The target is a phosphopantetheine-binding protein from Halobacteria.

Target sequence: MSTTTESTVDEIVAERLGLAESAFDDETRFEEDVDAESLDLVELAEAVEATVGVHVPDEDLADLETVGEFKAYVAERA

Starting antibody Fv, numbered sequentially along each chain: VH: EVQLVESGGGLVQPGGSLRLSCAASGFTDKKGYMSWVRQAPGKGPEWVANILLSGGSTHYVDSVKGRFTISRDNAKNSLYLQMNSLRAEDTAVYYCARIDLEESAFSYWGQGTLVTVSS VL: DIQMTQSPSSLSASVGDRVTVTCRASEFVRNFLNWYQQKPGKAPKVLIYAANTLQSGVPSRFSGSGSGTDFTLTISSLQPEDFATYYCQQSNYPPLTFGQGTKLEIK

Co-folded model of the target and the binder:
Amino acid sequence: MSTTTESTVDEIVAERLGLAESAFDDETRFEEDVDAESLDLVELAEAVEATVGVHVPDEDLADLETVGEFKAYVAERA
Amino acid sequence: EVQLVESGGGLVQPGGSLRLSCAASGFTDKKGYMSWVRQAPGKGPEWVANILLSGGSTHYVDSVKGRFTISRDNAKNSLYLQMNSLRAEDTAVYYCARIDLEESAFSYWGQGTLVTVSS
Amino acid sequence: DIQMTQSPSSLSASVGDRVTVTCRASEFVRNFLNWYQQKPGKAPKVLIYAANTLQSGVPSRFSGSGSGTDFTLTISSLQPEDFATYYCQQSNYPPLTFGQGTKLEIK
């Protein structure tokens, strides 16, 4: 079950990575499955902070492999 | 060469069950998703279900939820649609189709298999 | 669900004519709007994806435009093989809905 925060993060992921929302799920890996690069992830984290108010430090970002992990990280701190 | 070949269509009574299969070949990656798309006589296509190739999650059109199950067999590179509690309005040609991540469009289609639900 | 409304539902035209078909989404679909051609007894074939990107192997007389909710397919000079039914389809949000179709017939 998604929260409103998790739904907002899905929208940000979709917009920043140029993906349809139908094109990924929580198990989708940023690098391996959708070819996101380090800069893409940094820009994603910046967009989340601007929209949701949650800061994702670079060292934590490096450990978030999947969309679901990223969403959970943000939702826990929102 | 990319190929999608459906099988398993036929005539079935209302309330019955049917299992469709789709053999996929020639794909070089696991990105995107596989779908069933149906087309009733004289009507436009209707997306029925998909399964994401990366995470395996599934989505269904509301009219088939609880009755249809999409699944795949990675070893056989095959897609299935288990259809239970069939109704007359499920009568259609069922296509196996694939969306690649970059295009977000149904770029590959099988030839279709006819399902007729009638007394 | 996002409703896709195509206009017109049918159209008669001659070889050489310029034809436009419109598609309106009931909600914003970004640029995830596709156009398909379908001939009797065959599966649909994608012509345009991402609103305006021509699929490989599709003749340049086909073009797409629009974003958000309003989209147009244009065929600049009809050829005999273009008489078919055309569908728009959004792929941004499930269900991945199709328009009702535009049947293009020879005049």

All structures and all gains or losses in binding are computational predictions, with no measurement to confirm them.

The first mutant is VH p.Leu52Arg + VL p.Arg30Lys + VL p.Leu96Gln. VH Leu52 (CDR-H2) rests on target Phe24 and Asp25, VL Arg30 (CDR-L1) hydrogen-bonds to the target backbone at Ala14 and Leu19, and VL Leu96 (CDR-L3) grazes target Ser22. The mutant is a better predicted binder and becomes the parent sequence. VH Arg52 forms salt bridges with target Asp25, Glu27 and Asp33, VL Gln96 settles against Ser22, and VL Lys30 loses the backbone bonds. Charge pairing with the acidic patch is a plausible cause, although no swap is tested alone here.

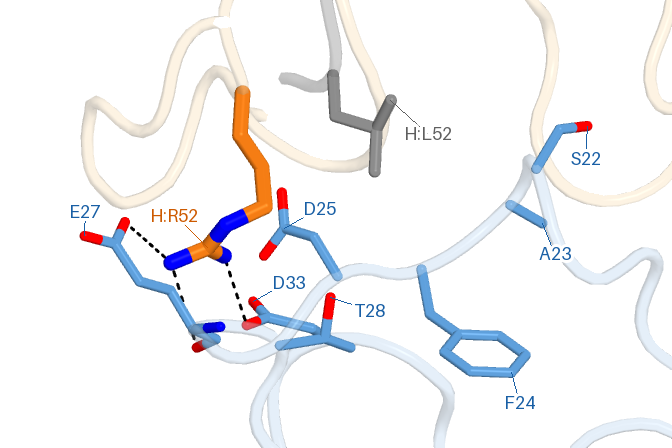
VH p.Leu52Arg near target Phe24, Asp25, Glu27 and Asp33, with the old side chain gray, the new one orange and target residues blue. The close-ups each come from a single predicted structure, whose polar contacts are dashed; the text follows the consensus of the predictions, so the two can differ.

In VH p.Tyr33Gln + VH p.Ser57Asn + VL p.Tyr93Val, the original VH residues both hydrogen-bond to target Asp25, while VL Tyr93 lies against target Glu21. The predicted effect is strongly negative. VH Asn57 keeps the Asp25 bond but loses a backbone bond to Glu27, and VH Gln33 and VL Val93 hardly reach the target. Removing the aromatic rings may account for much of the loss.

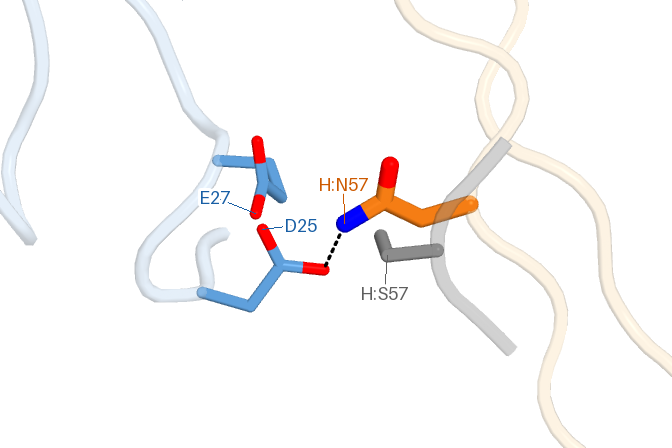
VH p.Ser57Asn beside target Asp25 and Glu27.

VH p.Ser57Gly alone replaces a serine that bonds to target Asp25 and, through its backbone, to Glu27. It is expected to reduce affinity. Glycine only brushes these residues, and VH Tyr33 and VH Arg52 each lose a bond to the target backbone, suggesting that the serine also steadies its neighbors.

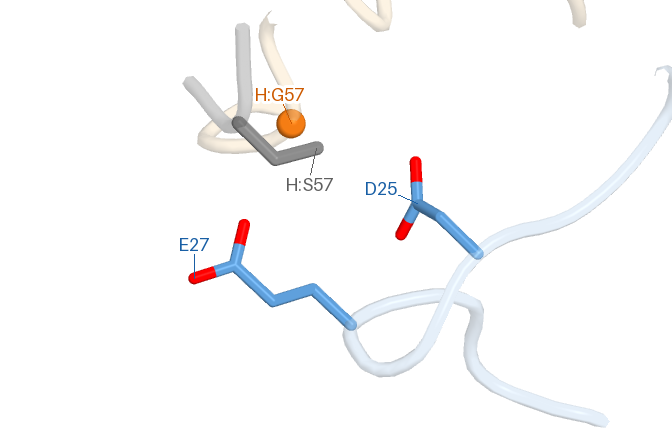
VH p.Ser57Gly with target Asp25 and Glu27.

VL p.Phe32Tyr adds a hydroxyl to a CDR-L1 ring lying on target Leu19 and Ala20. Predicted binding is essentially unchanged, and the parent sequence stays. Tyrosine keeps the packing and bonds to the backbone of both residues, a gain perhaps offset by the cost of shedding water.

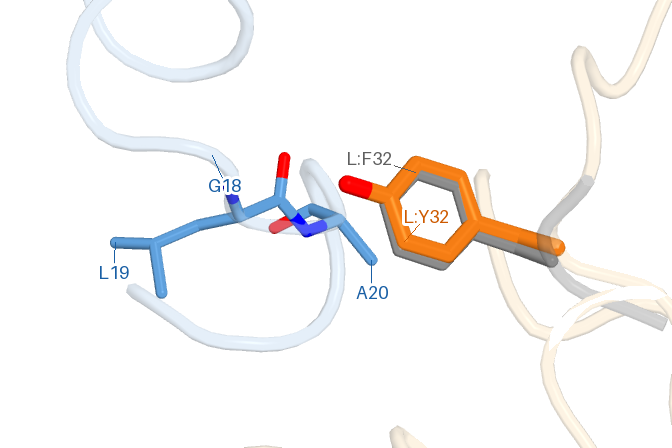
VL p.Phe32Tyr next to target Gly18, Leu19 and Ala20.

VH p.Gly55Arg + VL p.Ser91Arg alters a glycine at the edge of target Glu27 and a serine whose backbone bonds to target Ser22. This mutant is a far poorer predicted binder. It yields no reliable model of the complex, so contacts cannot explain the result; one or both arginines may be too bulky.

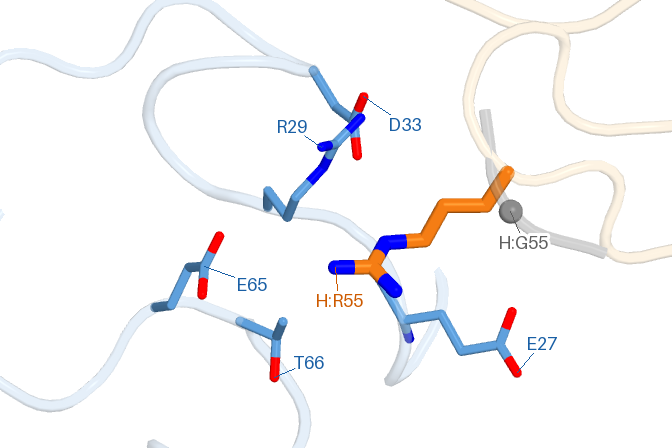
VH p.Gly55Arg with target Glu27, Arg29, Asp33, Glu65 and Thr66.

VL p.Lys30Gln neutralizes a lysine in faint contact with target Ala14 and Glu15. The predicted effect is negative. Glutamine finds no lasting partner, and positive charge here probably helps attract the acidic target even without close pairing.

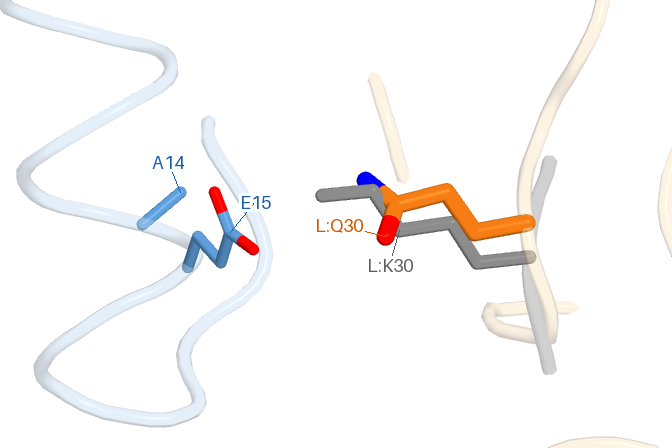
VL p.Lys30Gln near target Ala14 and Glu15.

VH p.Lys31Tyr, in CDR-H1, replaces a lysine that forms a salt bridge with target Asp35. The swap is expected to reduce affinity. Tyrosine lies against target Glu32 and Asp33 and bonds to the Glu32 backbone, which apparently does not repay the lost ion pair.

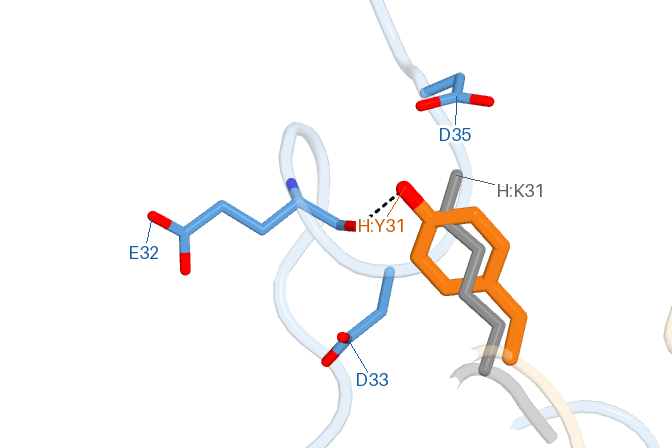
VH p.Lys31Tyr alongside target Glu32, Asp33 and Asp35.

VH p.Ser57Asp + VH p.Leu101Asn changes the serine bonded to target Asp25 and Glu27, and a CDR-H3 leucine resting on target Ala23. The result is a much poorer predicted binder. VH Asp57 brings a carboxylate close to both acids, and VH Asn101 holds no stable contact. Repulsion is a likely cause, possibly compounded by lost packing.

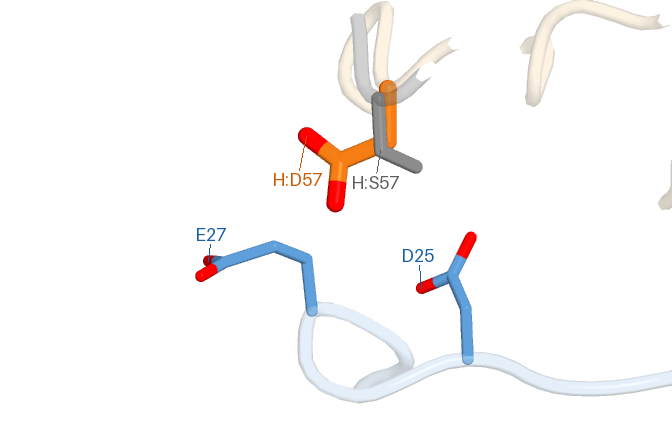
VH p.Ser57Asp next to target Asp25 and Glu27.

VH p.Arg52Lys conserves the charge of the arginine that pairs with target Asp25, Glu27 and Asp33 and bonds to the Glu27 backbone. The predicted effect is negative. Lysine touches target Thr28 and keeps only the Asp33 salt bridge. Charge alone seems insufficient: the broad guanidinium group can span acids that a compact amine cannot.

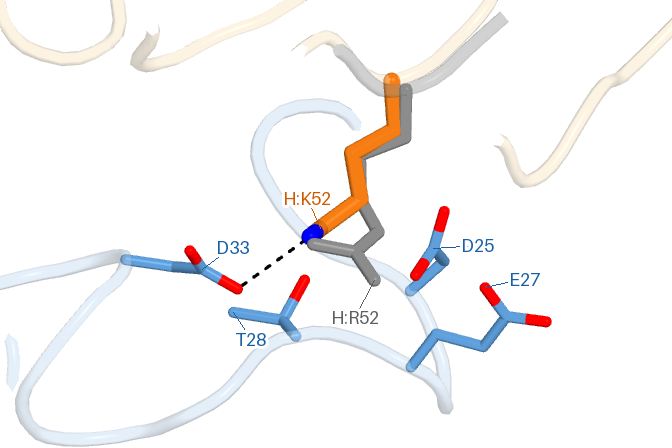
VH p.Arg52Lys among target Asp25, Glu27, Thr28 and Asp33.

VL p.Gln96Tyr enlarges a side chain that sits against target Ser22. It is expected to reduce affinity sharply. Tyrosine keeps that contact and bonds to the Ser22 backbone, while VH Tyr33 loses its bond to the Asp25 backbone. The ring may crowd the site, but the contacts do not explain so large a drop.

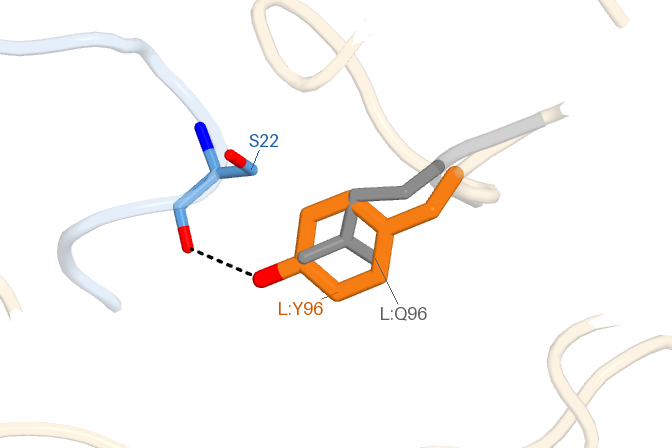
VL p.Gln96Tyr beside target Ser22.

VH p.Ser54Arg + VH p.Gly56Arg + VH p.Ser57Tyr remodels CDR-H2, where VH Ser54 bonds to target Asp33, VH Gly56 skims Glu27, and VH Ser57 bonds to Asp25 and Glu27. The mutant is a poorer predicted binder. VH Arg54 pairs with Asp33 but approaches target Arg29, VH Arg56 makes a backbone bond to Glu27, and VH Tyr57 trades the Asp25 bond for packing. Repulsion from Arg29 and the missing serine bond may outweigh the gains.

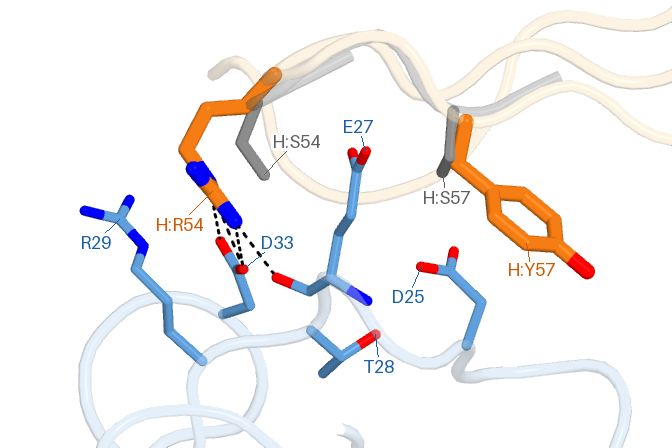
VH p.Ser57Tyr and VH p.Ser54Arg with target Asp25, Glu27, Thr28, Arg29 and Asp33.

VH p.Arg52Lys + VH p.Ser54Ala + VL p.Tyr93Arg replaces the arginine spanning the acidic patch, the serine bonded to target Asp33 and the tyrosine on target Glu21. The predicted effect is negative. VL Arg93 gains salt bridges to target Glu11 and Glu21, but VH Ala54 cannot bond to Asp33, and VH Lys52 again pairs only with that acid. The CDR-H2 losses could mask any benefit from the VL swap.

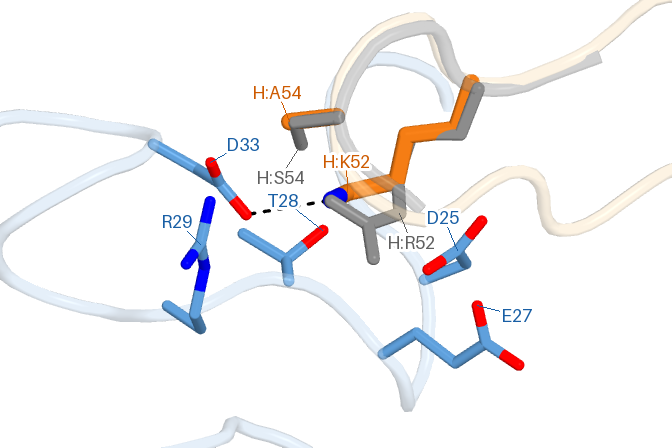
VH p.Arg52Lys and VH p.Ser54Ala near target Asp25, Glu27, Thr28, Arg29 and Asp33.

VH p.Leu101Arg + VL p.Lys30Arg exchanges the leucine on target Ala23 and the lysine near target Ala14 and Glu15. The pair is expected to enhance affinity and enters the parent sequence. VL Arg30, the starting residue, regains its bond to the Leu19 backbone. VH Arg101 only grazes target Asp33, while VH Lys31 gains contacts with Glu32 and Asp33. The restored bond, the added charge or both may be responsible.

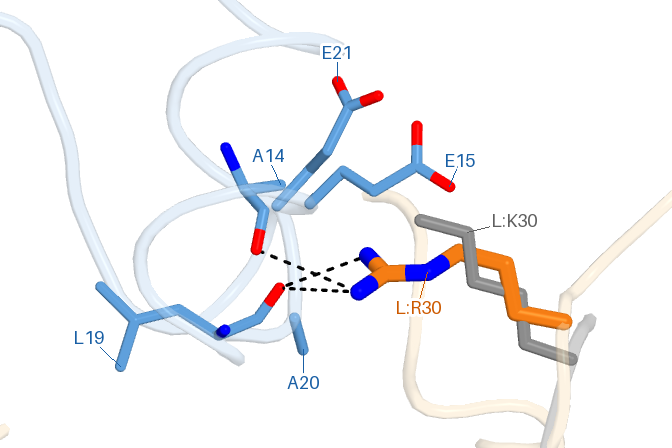
VL p.Lys30Arg with target Ala14, Glu15, Leu19, Ala20 and Glu21.

VL p.Pro94Arg replaces a CDR-L3 proline lying against target Glu21 and Ser22. This mutant is a better predicted binder and is carried forward. Arginine bonds to the backbone of target Ser22 and Phe24, and VL Asn92 gains a bond to the Glu21 backbone, although VL Gln96 leaves Ser22. The gain probably reflects arginine's ability to donate hydrogen bonds to backbone carbonyls, which proline lacks.

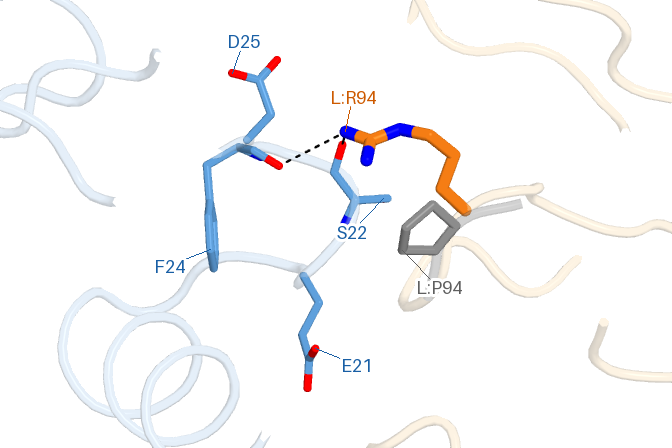
VL p.Pro94Arg beside target Glu21, Ser22, Phe24 and Asp25.

VH p.Tyr33Asp + VH p.Arg52Lys changes the tyrosine that covers target Ala23 and bonds to Asp25, along with the arginine spanning the acidic patch. The combination is expected to reduce affinity. VH Asp33 makes no persistent contact, and VH Lys52 bonds only to the Ala23 backbone. Both swaps give up bonds to Asp25, and the new carboxylate is probably unwelcome near this acidic surface.

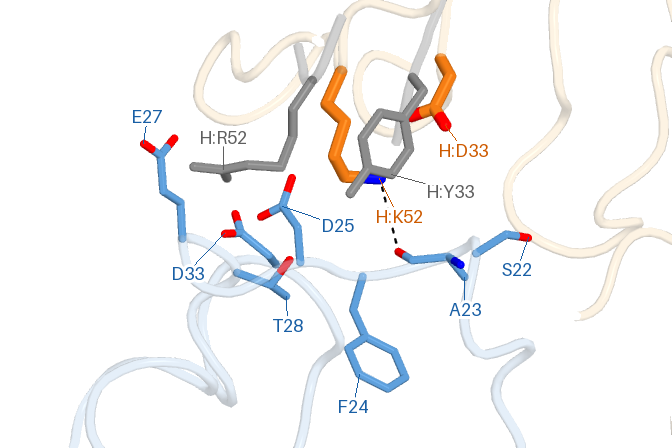
VH p.Arg52Lys and VH p.Tyr33Asp facing target Ala23, Asp25, Glu27 and Asp33.

The best design differs from the start by VH p.Leu52Arg + VH p.Leu101Arg + VL p.Pro94Arg + VL p.Leu96Gln. It is a far better predicted binder, with a confidently modelled interface.

Its sequence: VH: EVQLVESGGGLVQPGGSLRLSCAASGFTDKKGYMSWVRQAPGKGPEWVANIRLSGGSTHYVDSVKGRFTISRDNAKNSLYLQMNSLRAEDTAVYYCARIDREESAFSYWGQGTLVTVSS VL: DIQMTQSPSSLSASVGDRVTVTCRASEFVRNFLNWYQQKPGKAPKVLIYAANTLQSGVPSRFSGSGSGTDFTLTISSLQPEDFATYYCQQSNYRPQTFGQGTKLEIK

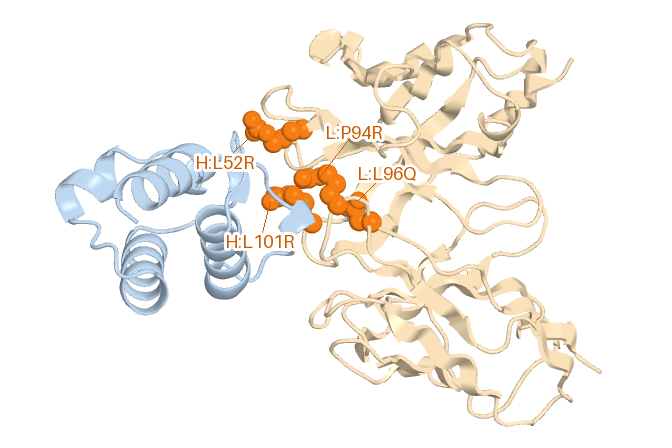
The final complex, with the target pale blue, the binder pale orange and side chains that differ from the start as orange spheres.

The predictions favor a binder that meets this target's acids with well-placed positive charges and its backbone with hydrogen-bond donors. Target Asp25, Glu27 and Asp33 are best served by arginine at VH 52, supported by tyrosine at VH 33 and small hydroxyl-bearing serines at VH 54 and 57, while target Asp35 suits lysine at VH 31. Along target Ala14 to Phe24, the preferred design has arginines at VL 30 and 94 bonding to the backbone, phenylalanine or tyrosine at VL 32, and VL Ser91, Asn92 and Tyr93 holding Glu21 and Ser22. VH Arg101 and VL Gln96 are retained, though neither is shown to help by itself.

The predictions disfavor lysine at VH 52, glycine at VH 57, tyrosine at VL 96 and loss of charge at VH 31 or VL 30. On the evidence of combined swaps only, they also argue against acids at VH 33 or 57 and against arginine added indiscriminately, whether beside target Arg29 or at VH 55 and VL 91.